# Fitting a nanobody to a surface of mixed charge and hydrophobicity

How can one binder cover a hydrophobic patch while satisfying opposite charges around its rim? That is the problem posed by this site on an exonuclease domain-containing protein from Rhizoctonia solani. The binder is a 113-residue nanobody. All structures and binding outcomes here are computational estimates, and none has been measured.

Target sequence, possibly a single domain of the protein: MHPYSAASTSLIPSKTPLAVPPKYYSPERYRGLSCLAVGAGAGGSVNMLAKVIIVDYWGNAMLDTFVRPTEPVIDYRTAQTKITDEDLDGPQALPFAIVQARVIELISGYIIIGHSLWNDLSVLGIG

Starting nanobody: DVQLQASGGGSVQAGGSLRLSCVASQNLSRFPDVGWYRQVPGSQRERVALIFKTMIDYAGSVEGRFTISRDNAKNSIYLQMNNLKPEDSAVYYCRAAKERDYWGQGTQVTVSS

The two are predicted to dock like this:
Amino acid sequence: MHPYSAASTSLIPSKTPLAVPPKYYSPERYRGLSCLAVGAGAGGSVNMLAKVIIVDYWGNAMLDTFVRPTEPVIDYRTAQTKITDEDLDGPQALPFAIVQARVIELISGYIIIGHSLWNDLSVLGIG
Amino acid sequence: DVQLQASGGGSVQAGGSLRLSCVASQNLSRFPDVGWYRQVPGSQRERVALIFKTMIDYAGSVEGRFTISRDNAKNSIYLQMNNLKPEDSAVYYCRAAKERDYWGQGTQVTVSS
Repeated sequence: MHPYSAASTSLIPSKTPLAVPPKYYSPERYRGLSCLAVGAGAGGSVNMLAKVIIVDYWGNAMLDTFVRPTEPVIDYRTAQTKITDEDLDGPQALPFAIVQARVIELISGYIIIGHSLWNDLSVLGIG
Repeated sequence: DVQLQASGGGSVQAGGSLRLSCVASQNLSRFPDVGWYRQVPGSQRERVALIFKTMIDYAGSVEGRFTISRDNAKNSIYLQMNNLKPEDSAVYYCRAAKERDYWGQGTQVTVSS
């Protein structure tokens, strides 16, 4: 339980919405999400999910997988992603539907940390 | 925690069959993600087959020849391997996962030509 200090509430002007106090959650409530995408569609301009990593608060991998393409890959973006055709066509790539379902299972009800999460959720088809 | 005990490996001639079993020490039904993996010395462990909830996927090299199944009442995961080839020779490991994964100790499969 994290009680407010009186100082944090007394400094907010009356017309401004009150600042939401920081919540302190136990470490197990946090999970990290990171995705890599390759290019699909005309000119390779459409982002298609190619790799997903989910970690717990301590950095332990809970999911770390390549994703089998659902459309032809036009641009692997290998210079940035280091992803090759062998990664995505290989036996270790998981079908998109299985990846999506597992990601939903792993993030539902948790505080998700990541960079540009809206982009990651978009290529996952979640949000 | 769960402990997984893999068995059923052995030596067989090409074209033969083996059935691997993996018994969990506690309620297997709590794990939506179960699978079989294999490893040749000096290589990374590779996925052979998995069940995630109701979805099943096989590595392309074994599709049509291998069948994964689970029996929650017996706390067991199975891999039926038919039409075995020398390239199927490896140590086979079972896996069960939810938030973290648990692995069996492995069972050796050796296929001679």

Numbering runs sequentially along each chain, without an antibody numbering scheme. A target helix presents nonpolar Ala97, Ile98 and Ala101 beside charged Arg102 and Glu105. In the starting model, the binder's Phe52 and Met55 cover the nonpolar part, while its Asp33 pairs with Arg102 and its Lys53 with Glu105. Farther out, binder Asp57 pairs with target Arg68, binder Glu99 with target Arg31, and framework Arg47 meets the target loop around Gln92.

Every substitution is in the binder. Each mutant is built on and compared with the baseline, the best design up to that point.

## The target helix

Q: What happens when L50S and F52Q are made together in CDR2?

A: Predicted binding is essentially unchanged, and the baseline stays. The nanobody, however, adopts another pose. Leu50 only grazes target Leu94 and Ile98, and Ser50 finds no lasting partner. Phe52 lies against target Ile98, Ala101 and Arg102, whereas Gln52 hydrogen bonds to Ser116 and Asn119. The tie therefore does not show that polar side chains suit the original patch.

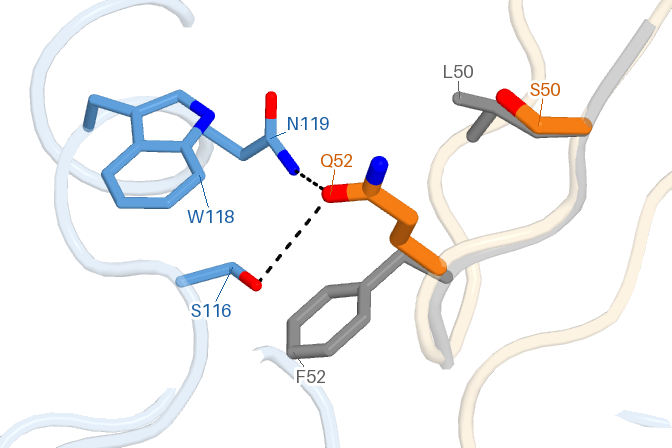
L50S and F52Q near target Ser116, Trp118 and Asn119, with the old binder laid onto the new pose; close-ups show old side chains in gray, new ones in orange and target residues in blue. The close-ups each come from a single predicted structure, whose polar contacts are dashed; the description keeps to bonds found in a majority of the models.

Q: What does F52L do on its own?

A: The calculation strongly disfavors it, and it is dropped. No reliable pose emerges to replace the one with Phe52 against target Ile98, Ala101 and Arg102. Leucine is also hydrophobic, so this pose probably depends on the ring's size and flat shape as well.

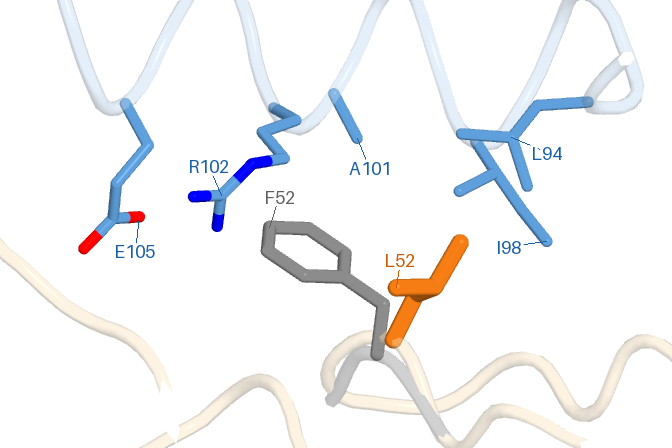
F52L laid onto the earlier pose, by target Ile98, Ala101 and Arg102.

Q: How do D33E in CDR1 and K53R in CDR2 fare as a pair?

A: Predicted binding is improved, and this mutant becomes the baseline. Glu33 keeps the salt bridge that Asp33 makes with target Arg102 and also rests against that side chain. Arg53, like Lys53, pairs with target Glu105, and binder Leu50 now settles against target Ile98. Longer side chains of the same charge may fit better, but this mutant cannot divide the credit.

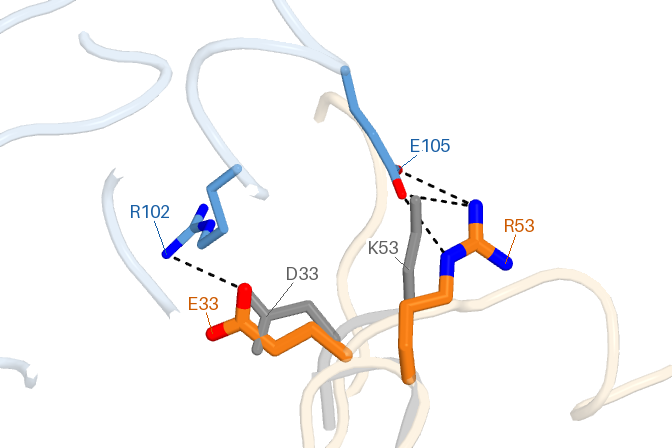
D33E and K53R with target Arg102 and Glu105.

## The surface facing CDR3

Q: What is the effect of R100Y?

A: The modelled interface improves, and Tyr100 joins the baseline. Arg100 has no consistent target partner, while the tyrosine hydrogen bonds to target Asp56 and lies against Asp56 and Met62. A ring tipped with a hydroxyl plausibly suits a spot where a nonpolar side chain adjoins an acid. Elsewhere, binder Glu46 gains contact with target Pro91, and binder Glu99 loses its hydrogen bond to target Tyr110.

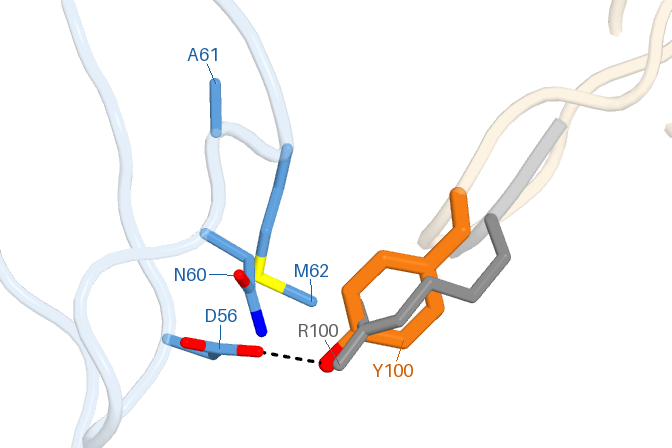
R100Y among target Asp56, Asn60, Ala61 and Met62.

## The helix around Ile98, Glu105 and Leu106

Q: What follows from combining F52L with R53F?

A: Predicted binding is sharply reduced, so neither is kept. The mutant cannot be placed with confidence. It gives up both the ring over the target helix and the salt bridge to target Glu105. Since F52L alone is already heavily disfavored, the cost of R53F remains unknown.

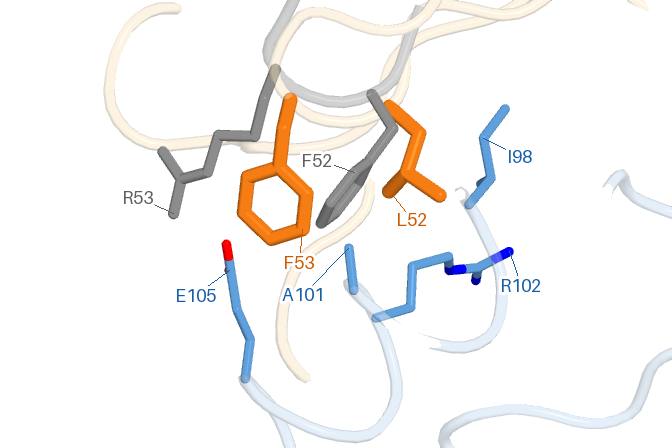
F52L and R53F laid onto the earlier pose, by target Ile98, Ala101, Arg102 and Glu105.

Q: Does K98R in CDR3 make a difference?

A: The calculation is about neutral, and Lys98 stays. Lysine and arginine alike only brush target Leu106, which offers no charge for either to pair with.

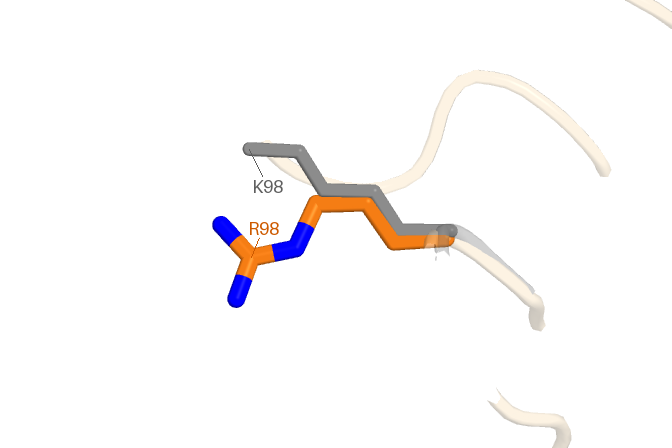
K98R, with no target residue near enough to be drawn.

Q: How does the mutant carrying F52R and Y100F fare?

A: The modelled interface deteriorates badly, and the baseline stands. No dependable pose is found. In the old arrangement, Arg52 would bring positive charge to the nonpolar patch beside target Arg102, and Phe100 would lack the hydroxyl for bonding to target Asp56. Either could hurt, and their effects cannot be separated.

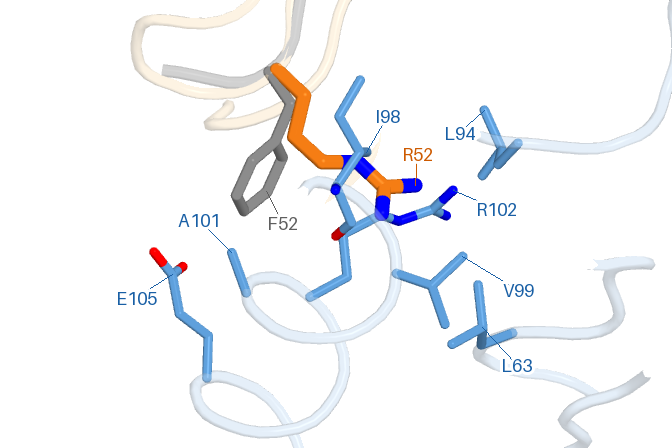
F52R laid onto the earlier pose, by target Leu94, Ile98, Ala101 and Arg102.

Q: What does R53D do opposite target Glu105?

A: It is heavily disfavored by the calculation and is discarded. The mutant has no well-defined pose. A short acid replaces the basic partner of Glu105, so the likely cause is a lost salt bridge compounded by repulsion.

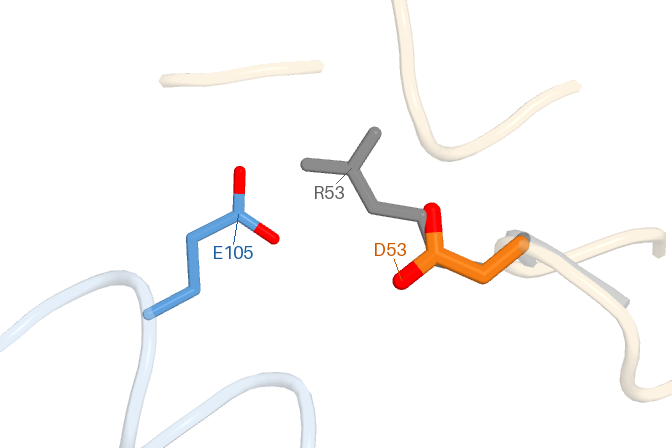
R53D beside target Glu105.

Q: What about P32H in CDR1 together with R53N?

A: Predicted binding falls steeply, and both are left behind. The complex is too uncertain for new contacts to be read. In the baseline, Pro32 only skims target Glu105, while Arg53 forms a salt bridge with it. Neutral asparagine cannot replace that bridge, though the histidine may share the blame.

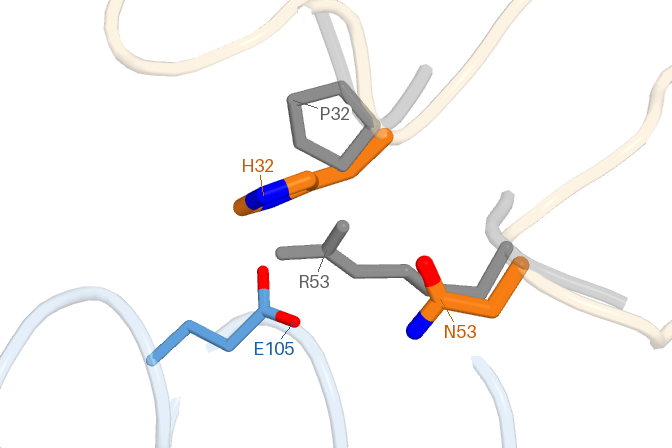
P32H and R53N around target Glu105.

## The neighborhood of Arg102 and Ile98

Q: What happens when E33D restores the starting residue?

A: The modelled interface deteriorates, so Glu33 is retained. Asp33 still forms the salt bridge with target Arg102 but no longer nestles against it, and binder Leu50 loses its contact with target Ile98. This reversal isolates a contribution from Glu33: its extra methylene seems to add close packing to the charge pair.

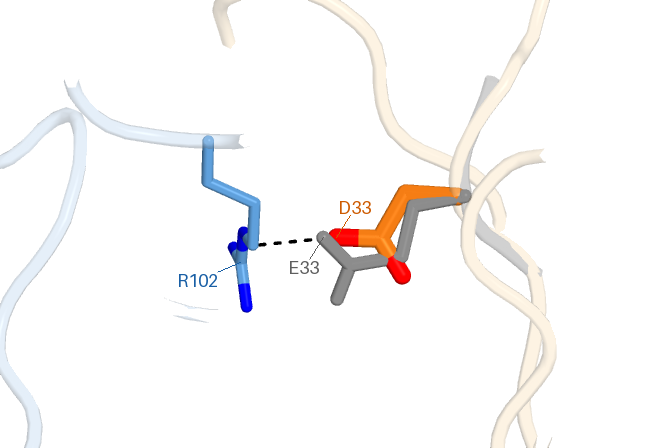
E33D opposite target Arg102.

Q: And what does E33Y do at the same position?

A: The calculation disfavors it by a wide margin, and Glu33 again stays. No trustworthy pose results. Tyrosine can stack against arginine in other settings, but here it removes the salt bridge to target Arg102 and may be too bulky.

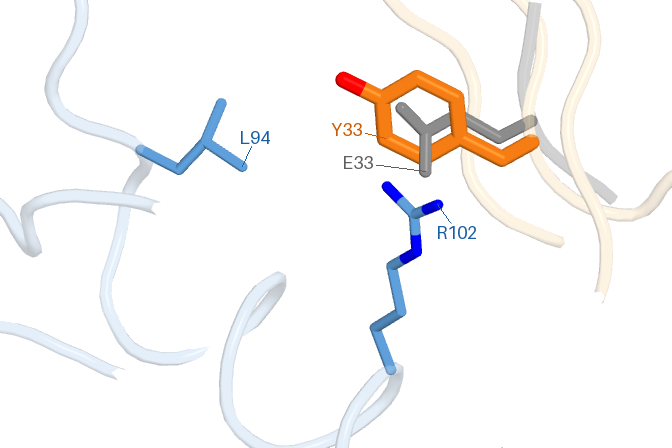
E33Y near target Leu94 and Arg102.

Q: How does L50V combine with R53E?

A: Predicted binding is greatly reduced, leaving the baseline in place. The nanobody's position becomes uncertain. Valine has less reach than Leu50, which touches target Ile98, and Glu53 would face the like charge of target Glu105. The result with R53D points toward the charge reversal, but L50V is not tested alone.

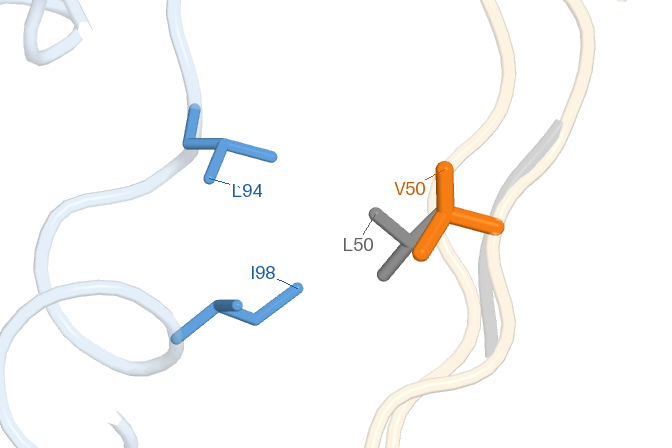
L50V laid onto the earlier pose, by target Leu94 and Ile98.

## The helix from Ile98 to Glu105

Q: What does P32T bring?

A: Predicted binding is about level, and Pro32 remains. Where proline hardly reaches target Glu105, Thr32 lies against it and forms a hydrogen bond. Binder Lys98 also gains contact with Glu105. These added contacts bring no clear benefit, perhaps because bonding to an exposed acid merely replaces bonds to water.

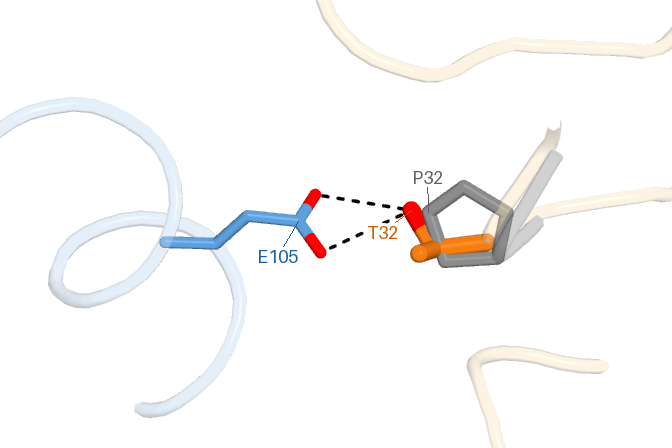
P32T next to target Glu105.

Q: What does F52L do alone, now that the baseline has Glu33, Arg53 and Tyr100?

A: Once more the modelled interface deteriorates severely, and Phe52 is kept. The ring spans target Ile98, Ala101, Arg102 and Glu105, while the leucine mutant yields no convincing pose. The gains elsewhere apparently cannot make up for that coverage.

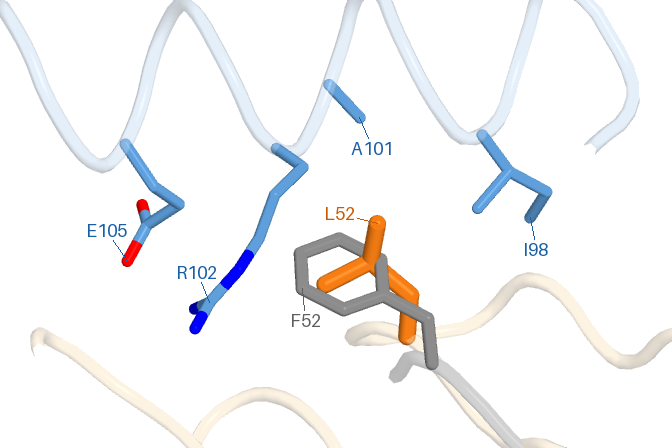
F52L by target Ile98, Ala101, Arg102 and Glu105.

## The strand residues Arg31 and Met62

Q: What is the effect of shortening a CDR3 acid with E99D?

A: The calculation favors it, and Asp99 enters the baseline. Both glutamate and aspartate form a salt bridge with target Arg31 and lie against target Met62, so the contacts do not explain the gain. The shorter side chain may give up less freedom on binding, but that is conjecture.

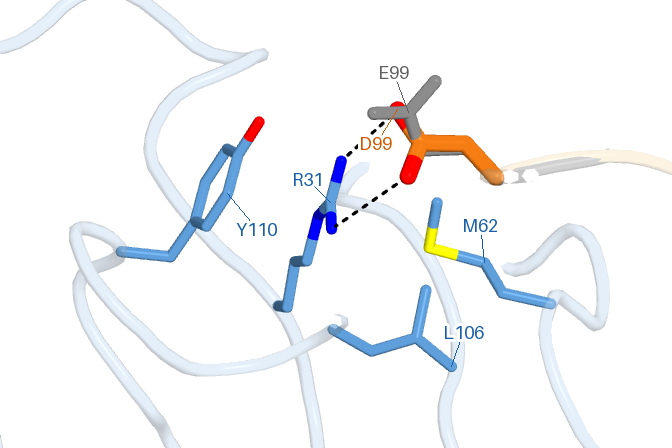
E99D with target Arg31, Met62, Leu106 and Tyr110.

## The edge at Glu105 and Leu106

Q: What results from pairing P32H with K98R?

A: Predicted binding is reduced, and the pair is not adopted. Unlike the loosely touching proline, His32 sits against target Glu105 and hydrogen bonds to it. Arg98, like Lys98, only glances off target Leu106. K98R makes little difference on an earlier baseline, which casts suspicion on the histidine.

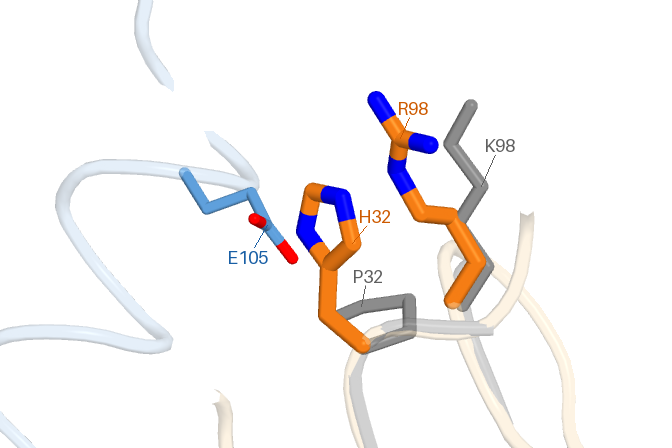
P32H and K98R, with target Glu105.

Q: How does P32H fare by itself?

A: It is disfavored by the calculation, so Pro32 stays. His32 again gains a hydrogen bond and close contact with target Glu105, and the loss occurs without K98R. Threonine makes similar contacts with no penalty, so the contacts do not account for the difference. Histidine's greater bulk is one possible cause.

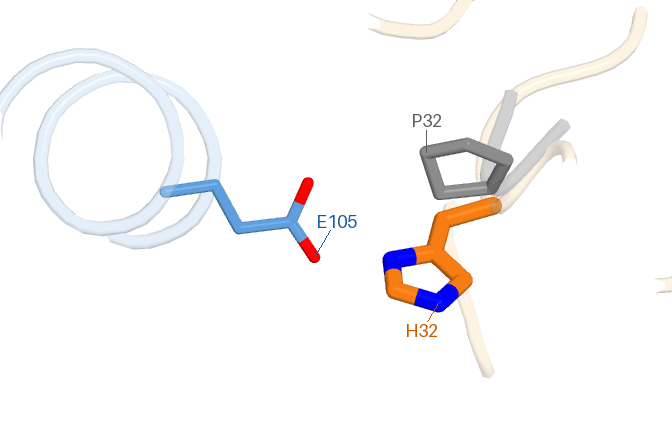
P32H beside target Glu105.

## What this target wants from a binder

The best design carries D33E, K53R, E99D and R100Y. Its predicted binding is much improved over the start, and its interface is modelled with confidence.

Final nanobody: DVQLQASGGGSVQAGGSLRLSCVASQNLSRFPEVGWYRQVPGSQRERVALIFRTMIDYAGSVEGRFTISRDNAKNSIYLQMNNLKPEDSAVYYCRAAKDYDYWGQGTQVTVSS

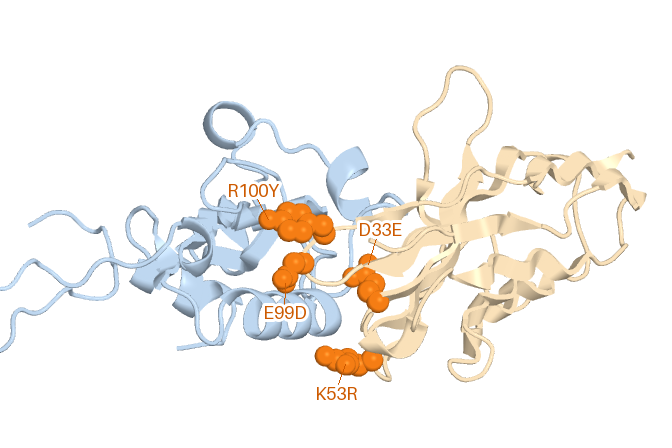
The whole final complex, with the target in pale blue, the binder in pale orange and side chains that differ from the start as orange spheres.

The predictions favor a hydrophobic center ringed by matched charges. Binder Phe52 covers the target helix around Ile98 and Ala101, flanked by Leu50 and Met55. Binder position 33 needs an acid for target Arg102, preferably glutamate. Position 53 suits a base for target Glu105, although arginine is never compared with lysine in isolation.

In CDR3, the predictions favor aspartate at 99 opposite target Arg31 and tyrosine at 100 against target Asp56 and Met62. The preferred length of an acid thus depends on its position. Binder Asp57 still pairs with target Arg68, and binder Arg47 bonds to the backbone of target residues 91 to 93, but neither is varied. Also untested is the cost of like charges lying close together: binder Arg95 near target Arg102, and binder Arg47 near target Arg68.

The calculations argue against leucine at binder position 52, an acid at 53, tyrosine at 33 and histidine at 32. Arginine at 98 and threonine at 32 offer no clear gain, and the threonine shows that an extra hydrogen bond need not improve predicted binding.